# Nanobody contacts on a Myxococcota four-helix bundle protein

The binder covers a helical surface of a four-helix bundle protein from Myxococcota, where leucines and small residues lie among charged and polar side chains. The binder is a nanobody (VHH), numbered sequentially along its chain rather than by an antibody scheme. All structures and effects on binding described here are computed, not measured.

Target: MFGFRKLDVYKCAVQALPLAYGLADRADSEMKRQLKRAVLSISLNVAEGTGRRGDDQRQFYRIARGSALECAAVLDAIVALGDVEQEETSALEELLMRIVAMLTKMSAG

Starting design: DVQLQASGGGSVQAGGSLRLSCVASQNLNRFHELGWYRQVPGSQRERVALIIGDLIVIAGSVEGRFTISRDNAKNSIYLQMNNLKPEDSAVYYCRAQTKYLYWGQGTQVTVSS

Predicted structure:
Amino acid sequence: MFGFRKLDVYKCAVQALPLAYGLADRADSEMKRQLKRAVLSISLNVAEGTGRRGDDQRQFYRIARGSALECAAVLDAIVALGDVEQEETSALEELLMRIVAMLTKMSAG
Amino acid sequence: DVQLQASGGGSVQAGGSLRLSCVASQNLNRFHELGWYRQVPGSQRERVALIIGDLIVIAGSVEGRFTISRDNAKNSIYLQMNNLKPEDSAVYYCRAQTKYLYWGQGTQVTVSS
């Protein structure tokens, strides 16, 4: 078993994919592309970070954290454009907040 | 088409317990999120407890008192509510999400002091 599969942050990032893809499919083509790219980037950079050490590893976790923040920003845009309602994003936002919190700790120091 | 049927509400004295049930018309594995929300008159629905895949999320106001669980064979999710307080009085709704969000009809919980 790959070690990153046991990380809570990785599990959250994977669970974010179907929620994000479902909402993205209801948005215009540009917002859909941006959200799908950003959400996939979270899990990929977490996995990459587990294969690195020291400052290099922390940098990949910071990239993953940035991608989670980008997802949140795209969700705000999709809601503002009227493509989905605010309450429909709440489960994905909960996962994103948890991902950001975990990656903040994992990328420190 | 998704139908959610919530039940198990009622009246109870403070400190008591209730167990809410929600039966889905489809296999629970279709849903990316399952959970319980509650609403007092004049307020927005607030999150109580969610299951997102293997993850369980509990609101801070009920942590340690409420537990969410699921039974895939019965297409059901449950909310066990212990040590109930008057501020827990609300209409409780189950919900489920695929691409779209589905709500059950509410079940009233009333906690007397």

Each trial changes the incumbent, the best design so far, and is compared with it. Changes are carried forward only when the variant ranks higher.

## CDR2 and CDR3 across the target helices

In trial 1, D54T in CDR2 leaves predicted binding essentially unchanged. Aspartate and threonine both only graze target Q15, so the acid appears to contribute little.

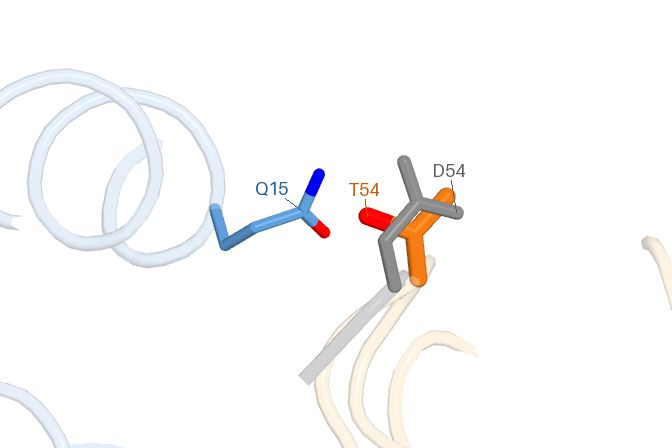
D54T beside target Q15, with the old side chain in gray, the new one in orange and target residues in blue. Here and below, any dashes link polar atoms that lie close in one sampled model; only those that persist from model to model count as bonds in the text.

Trial 2 combines G53H in CDR2 with L101H in CDR3 and ranks far lower. In the incumbent, G53 skims target Q15 and L101 rests against target E87 and E88. The variant cannot be placed reliably, and neither change can be singled out.

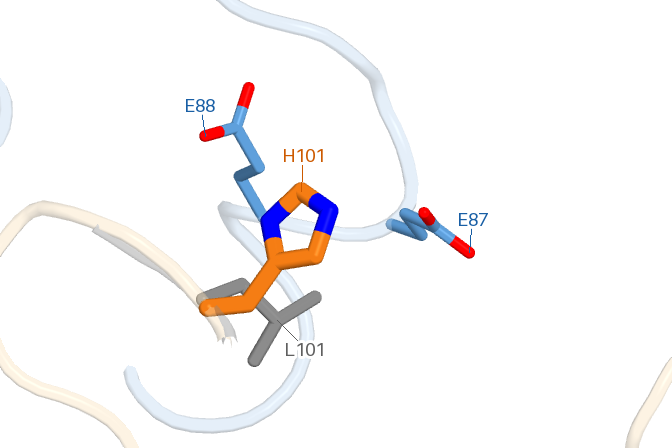
L101H overlaid on the earlier pose, near target E87 and E88.

With L55V in CDR2, trial 3 improves predicted binding and supplies a new incumbent. Leucine only brushes target C12 and L95, whereas valine packs against them and against target K11 and Q15. The shorter, β-branched side chain probably sits more snugly on this patch.

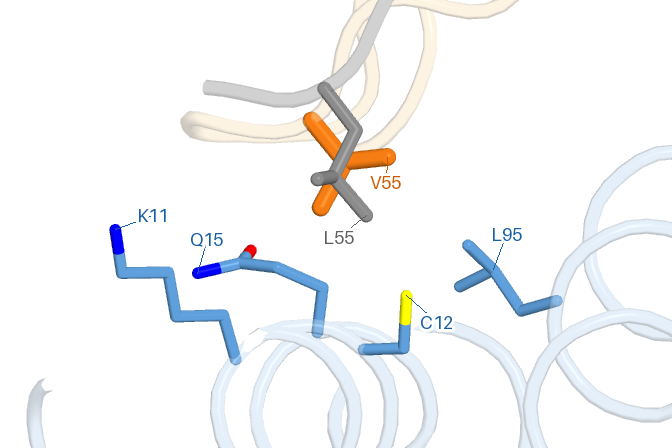
L55V among target K11, C12, Q15 and L95.

The CDR3 change K99E, in trial 4, is strongly disfavored. Lysine lies against target G22 and R26, with its backbone hydrogen-bonded to R26, while the glutamate variant has no dependable pose. Repulsion from nearby target D25 is one possible cause.

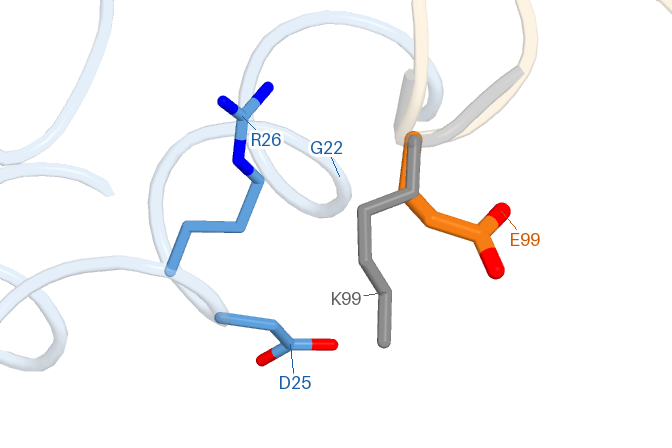
K99E overlaid on the earlier pose, near target G22, D25 and R26.

Trial 5 pairs R95H with L101Y in CDR3, and predicted binding is greatly reduced. Binder R95 hydrogen-bonds to target S90 and the E87 backbone, beside the residues that binder L101 covers. Histidine may be too short for these bonds, but the variant's placement is uncertain and either change could be responsible.

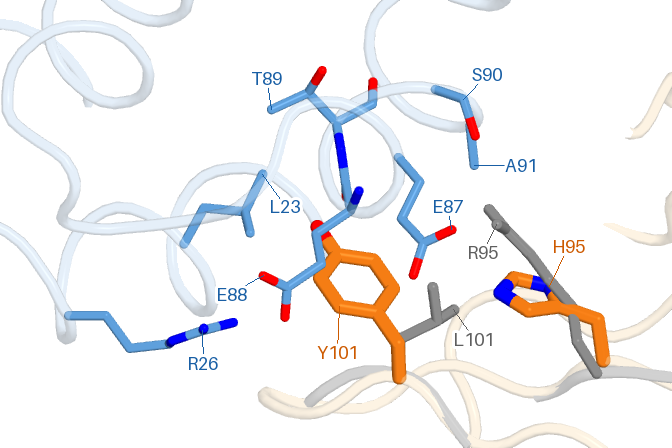
R95H and L101Y overlaid on the earlier pose, with target residues including E87, E88 and S90.

V57M in CDR2 ranks higher in trial 6 and is retained. The incumbent's valine contacts target R98, while methionine also reaches target E94 and L95. Its flexible chain plausibly suits the leucine and the aliphatic stems of the charged residues. Binder I52 gains packing with target Q15, and the binder I56 backbone bonds to target R98. Meanwhile, binder V55 leaves target L95, and binder R95 loses its bond to target E87.

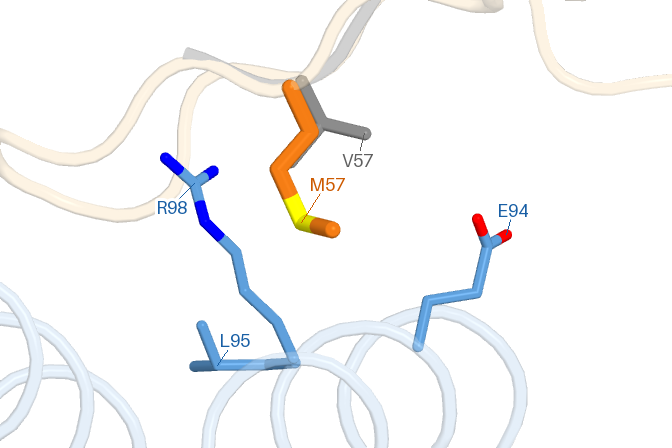
V57M beside target E94, L95 and R98.

## The surface around target Q15, R26 and E88

In trial 7, G53N sharply reduces predicted binding. Glycine makes glancing contact with target Q15, and with asparagine no credible complex emerges. The loop may need glycine's small size or its unusual backbone freedom.

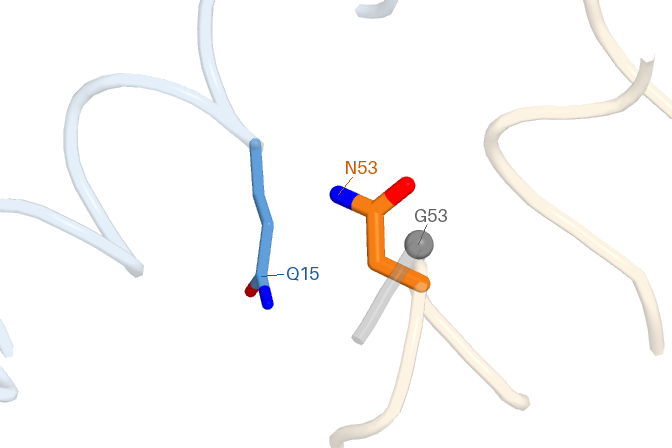
G53N beside target Q15.

D54R, in trial 8, ranks far below the incumbent. Arginine merely grazes target Q15, as aspartate does, so the contacts do not explain the loss.

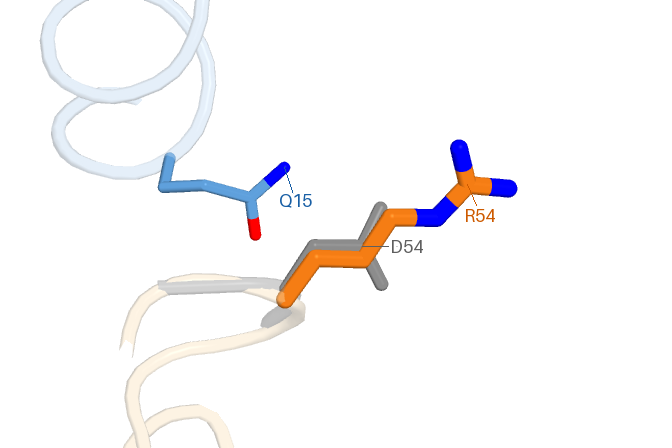
D54R beside target Q15.

Trial 9 introduces Q97R in CDR3, which the calculation strongly disfavors. Glutamine packs against target L19 and hydrogen-bonds to the target E88 backbone. The variant's pose is unresolved, perhaps because a longer, charged side chain cannot fit this spacing.

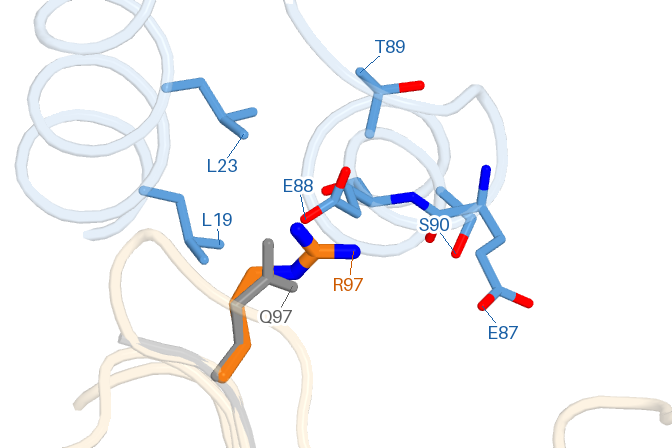
Q97R overlaid on the earlier pose, with target residues including L19, L23 and E88.

With G53L, trial 10 ranks much lower. Glycine's light touch on target Q15 gives way to an uncertain placement. Since polar asparagine and nonpolar leucine fare alike, size or backbone geometry is a likelier cause than polarity.

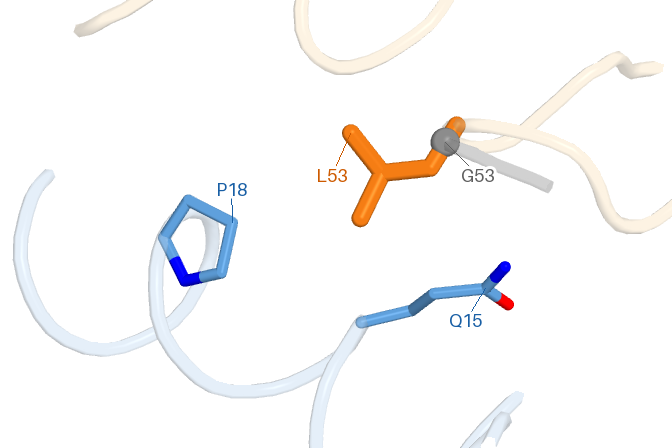
G53L near target Q15 and P18.

Y100G in CDR3 greatly reduces predicted binding in trial 11. Tyrosine lies against target R26, a common aromatic partnership for arginine, whereas glycine makes no lasting contact. Binder R95 regains its bond to target E87, but binder I52, Q97 and K99 lose packing with target Q15, L19 and G22, respectively. The tyrosine may therefore also help seat the loops.

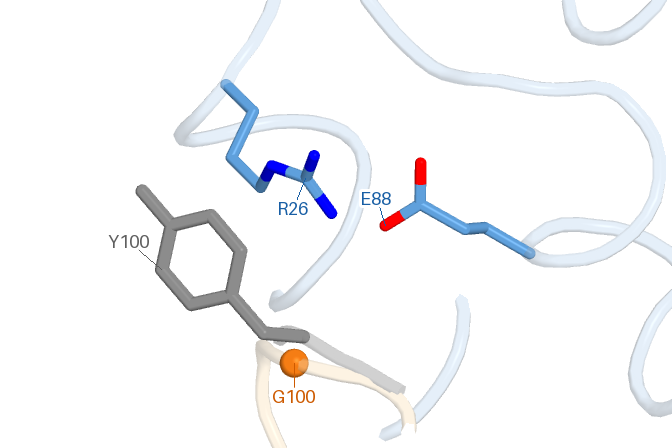
Y100G near target R26 and E88.

## Around target A91 and the adjoining CDR2 patch

Trial 12 combines E33K in CDR1 with R95Y and is heavily disfavored. Binder E33 sits against target A91 and binder R95 bonds to target S90, but the variant has no reliable pose. The charge reversal and the loss of arginine cannot be assessed separately.

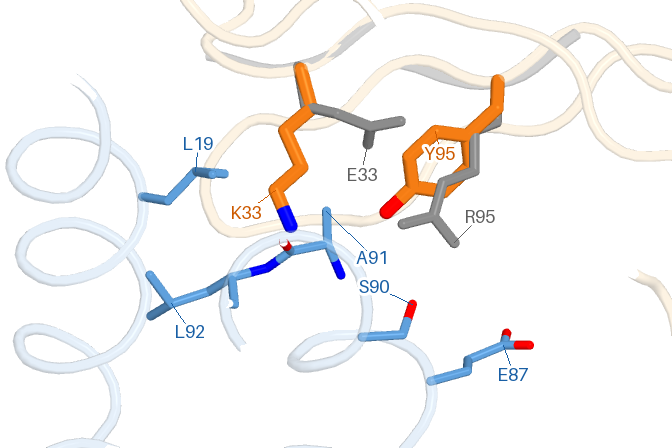
E33K and R95Y overlaid on the earlier pose, with target residues including E87, S90 and A91.

In trial 13, L50T and D54T in CDR2 improve predicted binding, and both are carried forward. Position 50 gives up its packing with target A91, while position 54 still grazes target Q15. Elsewhere, binder V55 picks up contact with target K11, and framework W103 gains a hydrogen bond to target E87, suggesting a small resettling. The neutral result for D54T in trial 1 points toward L50T, but that change is never tested alone and the background now differs.

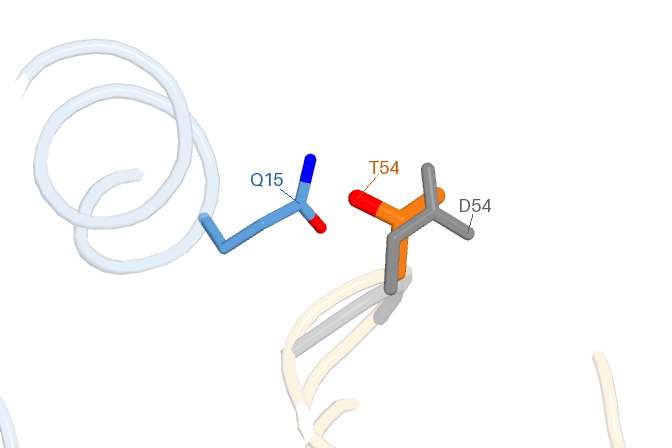
D54T beside target Q15.

V55M ranks far lower in trial 14. Methionine keeps valine's contacts with target C12 and Q15 but trades target K11 for L95. Binder I52 loses target Q15, binder M57 loses target L95, and the bond from the binder I56 backbone to target R98 disappears. As with the original leucine, a side chain larger than valine seems to fit less well.

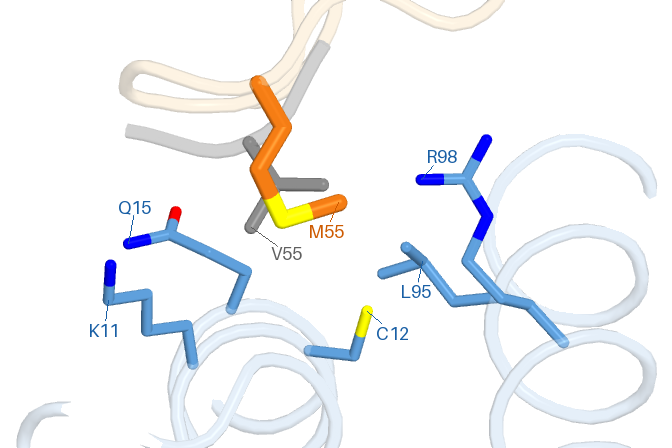
V55M among target K11, C12, Q15, L95 and R98.

Trial 15 makes E33R and Q97V together, and predicted binding falls steeply. The original residues contact target A91, L19 and E88, and the variant cannot be positioned with confidence. Valine lacks glutamine's hydrogen-bonding amide, although the charge reversal could matter as much.

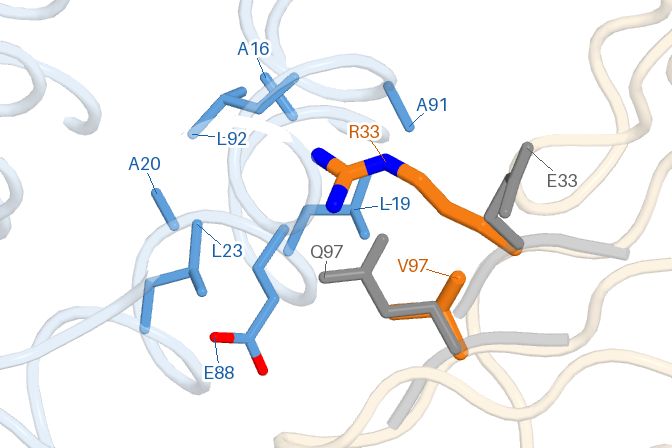
E33R and Q97V overlaid on the earlier pose, with target residues including L19, E88 and A91.

## The target helix from Q15 to R26 and the L95 patch

G53R with T54Q is strongly disfavored in trial 16. Arginine packs against target Q15, which glycine only skims, while position 54 stays in marginal contact with it. Binder Q97 loses its packing with target L19. The added contact may come at the cost of fit elsewhere, though the effects of the changes are not separated.

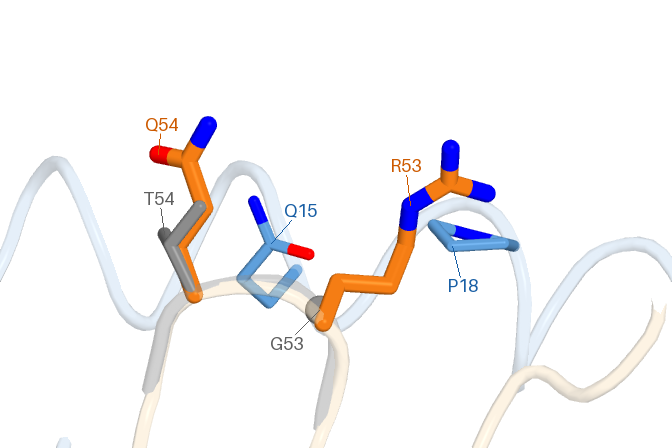
G53R and T54Q near target Q15 and P18.

In trial 17, K99R ranks about level with the incumbent, so lysine stays. Arginine preserves the packing with target G22 and R26 and the backbone bond to R26. Set against K99E, this suggests that a long, positive side chain suits the site.

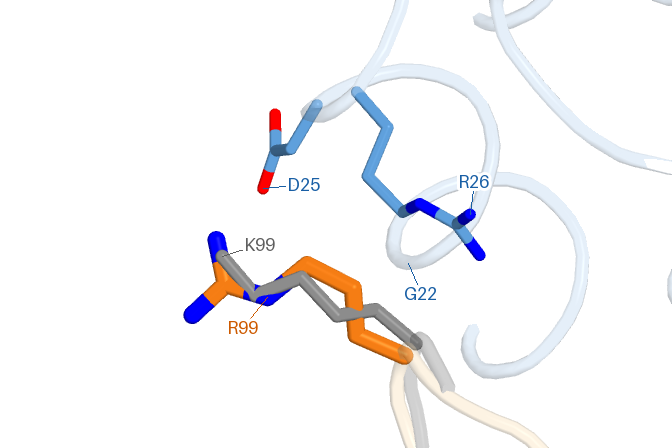
K99R near target G22, D25 and R26.

Trial 18 joins H32Y in CDR1 with M57L and reduces predicted binding. Tyrosine keeps histidine's contacts with target P18 and L19, and leucine keeps methionine's with target E94, L95 and R98. Binder I52 loses its packing with target Q15, hinting at a poorer fit that cannot be assigned to either change.

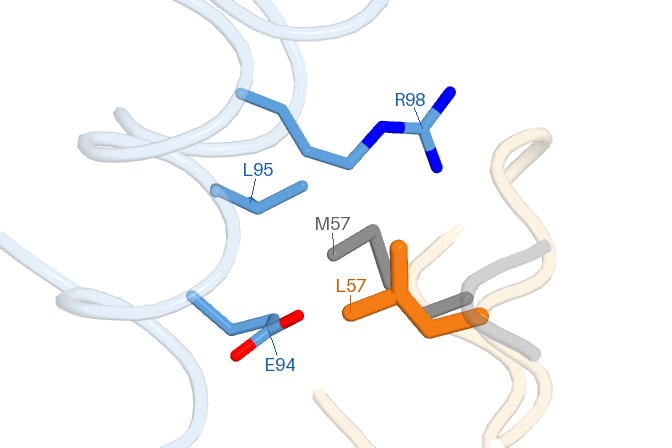
M57L beside target E94, L95 and R98.

## The whole interface

The best design is that of trial 13, carrying L50T, D54T, L55V and V57M. It ranks far above the starting design, and its interface is predicted with confidence.

Final design: DVQLQASGGGSVQAGGSLRLSCVASQNLNRFHELGWYRQVPGSQRERVATIIGTVIMIAGSVEGRFTISRDNAKNSIYLQMNNLKPEDSAVYYCRAQTKYLYWGQGTQVTVSS

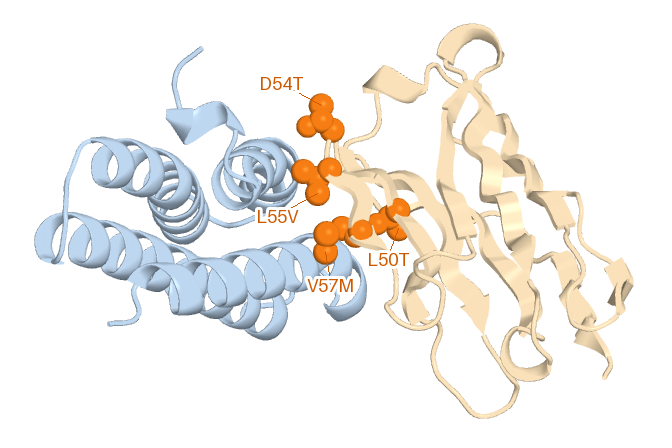
The final complex, with the target in pale blue, the binder in pale orange and side chains that differ from the start as orange spheres.

In CDR2, the predictions favor hydrophobic side chains matched in size to their sites: compact V55 against target K11, C12 and Q15, and long, flexible M57 across target E94, L95 and R98. Alongside them, binder I52 covers target Q15, L19 and L95, and the binder I56 backbone bonds to target R98. Glycine is preferred at 53, and threonines at 50 and 54 are favored as a pair.

In CDR3, they favor glutamine at 97 between target L19 and E88, lysine or arginine at 99, and tyrosine at 100 against target R26. The remaining modelled interface pairs binder H32 with target P18 and L19, binder E33 with target A91, binder R95 with target S90, and binder L101 and W103 with target E87. Framework R47 forms a salt bridge with target E94. None of these remaining positions is tested alone, so keeping them is the cautious choice.

The predictions argue against replacing binder G53, enlarging V55, placing arginine at 54 or 97, making 99 acidic, or reducing Y100 to glycine.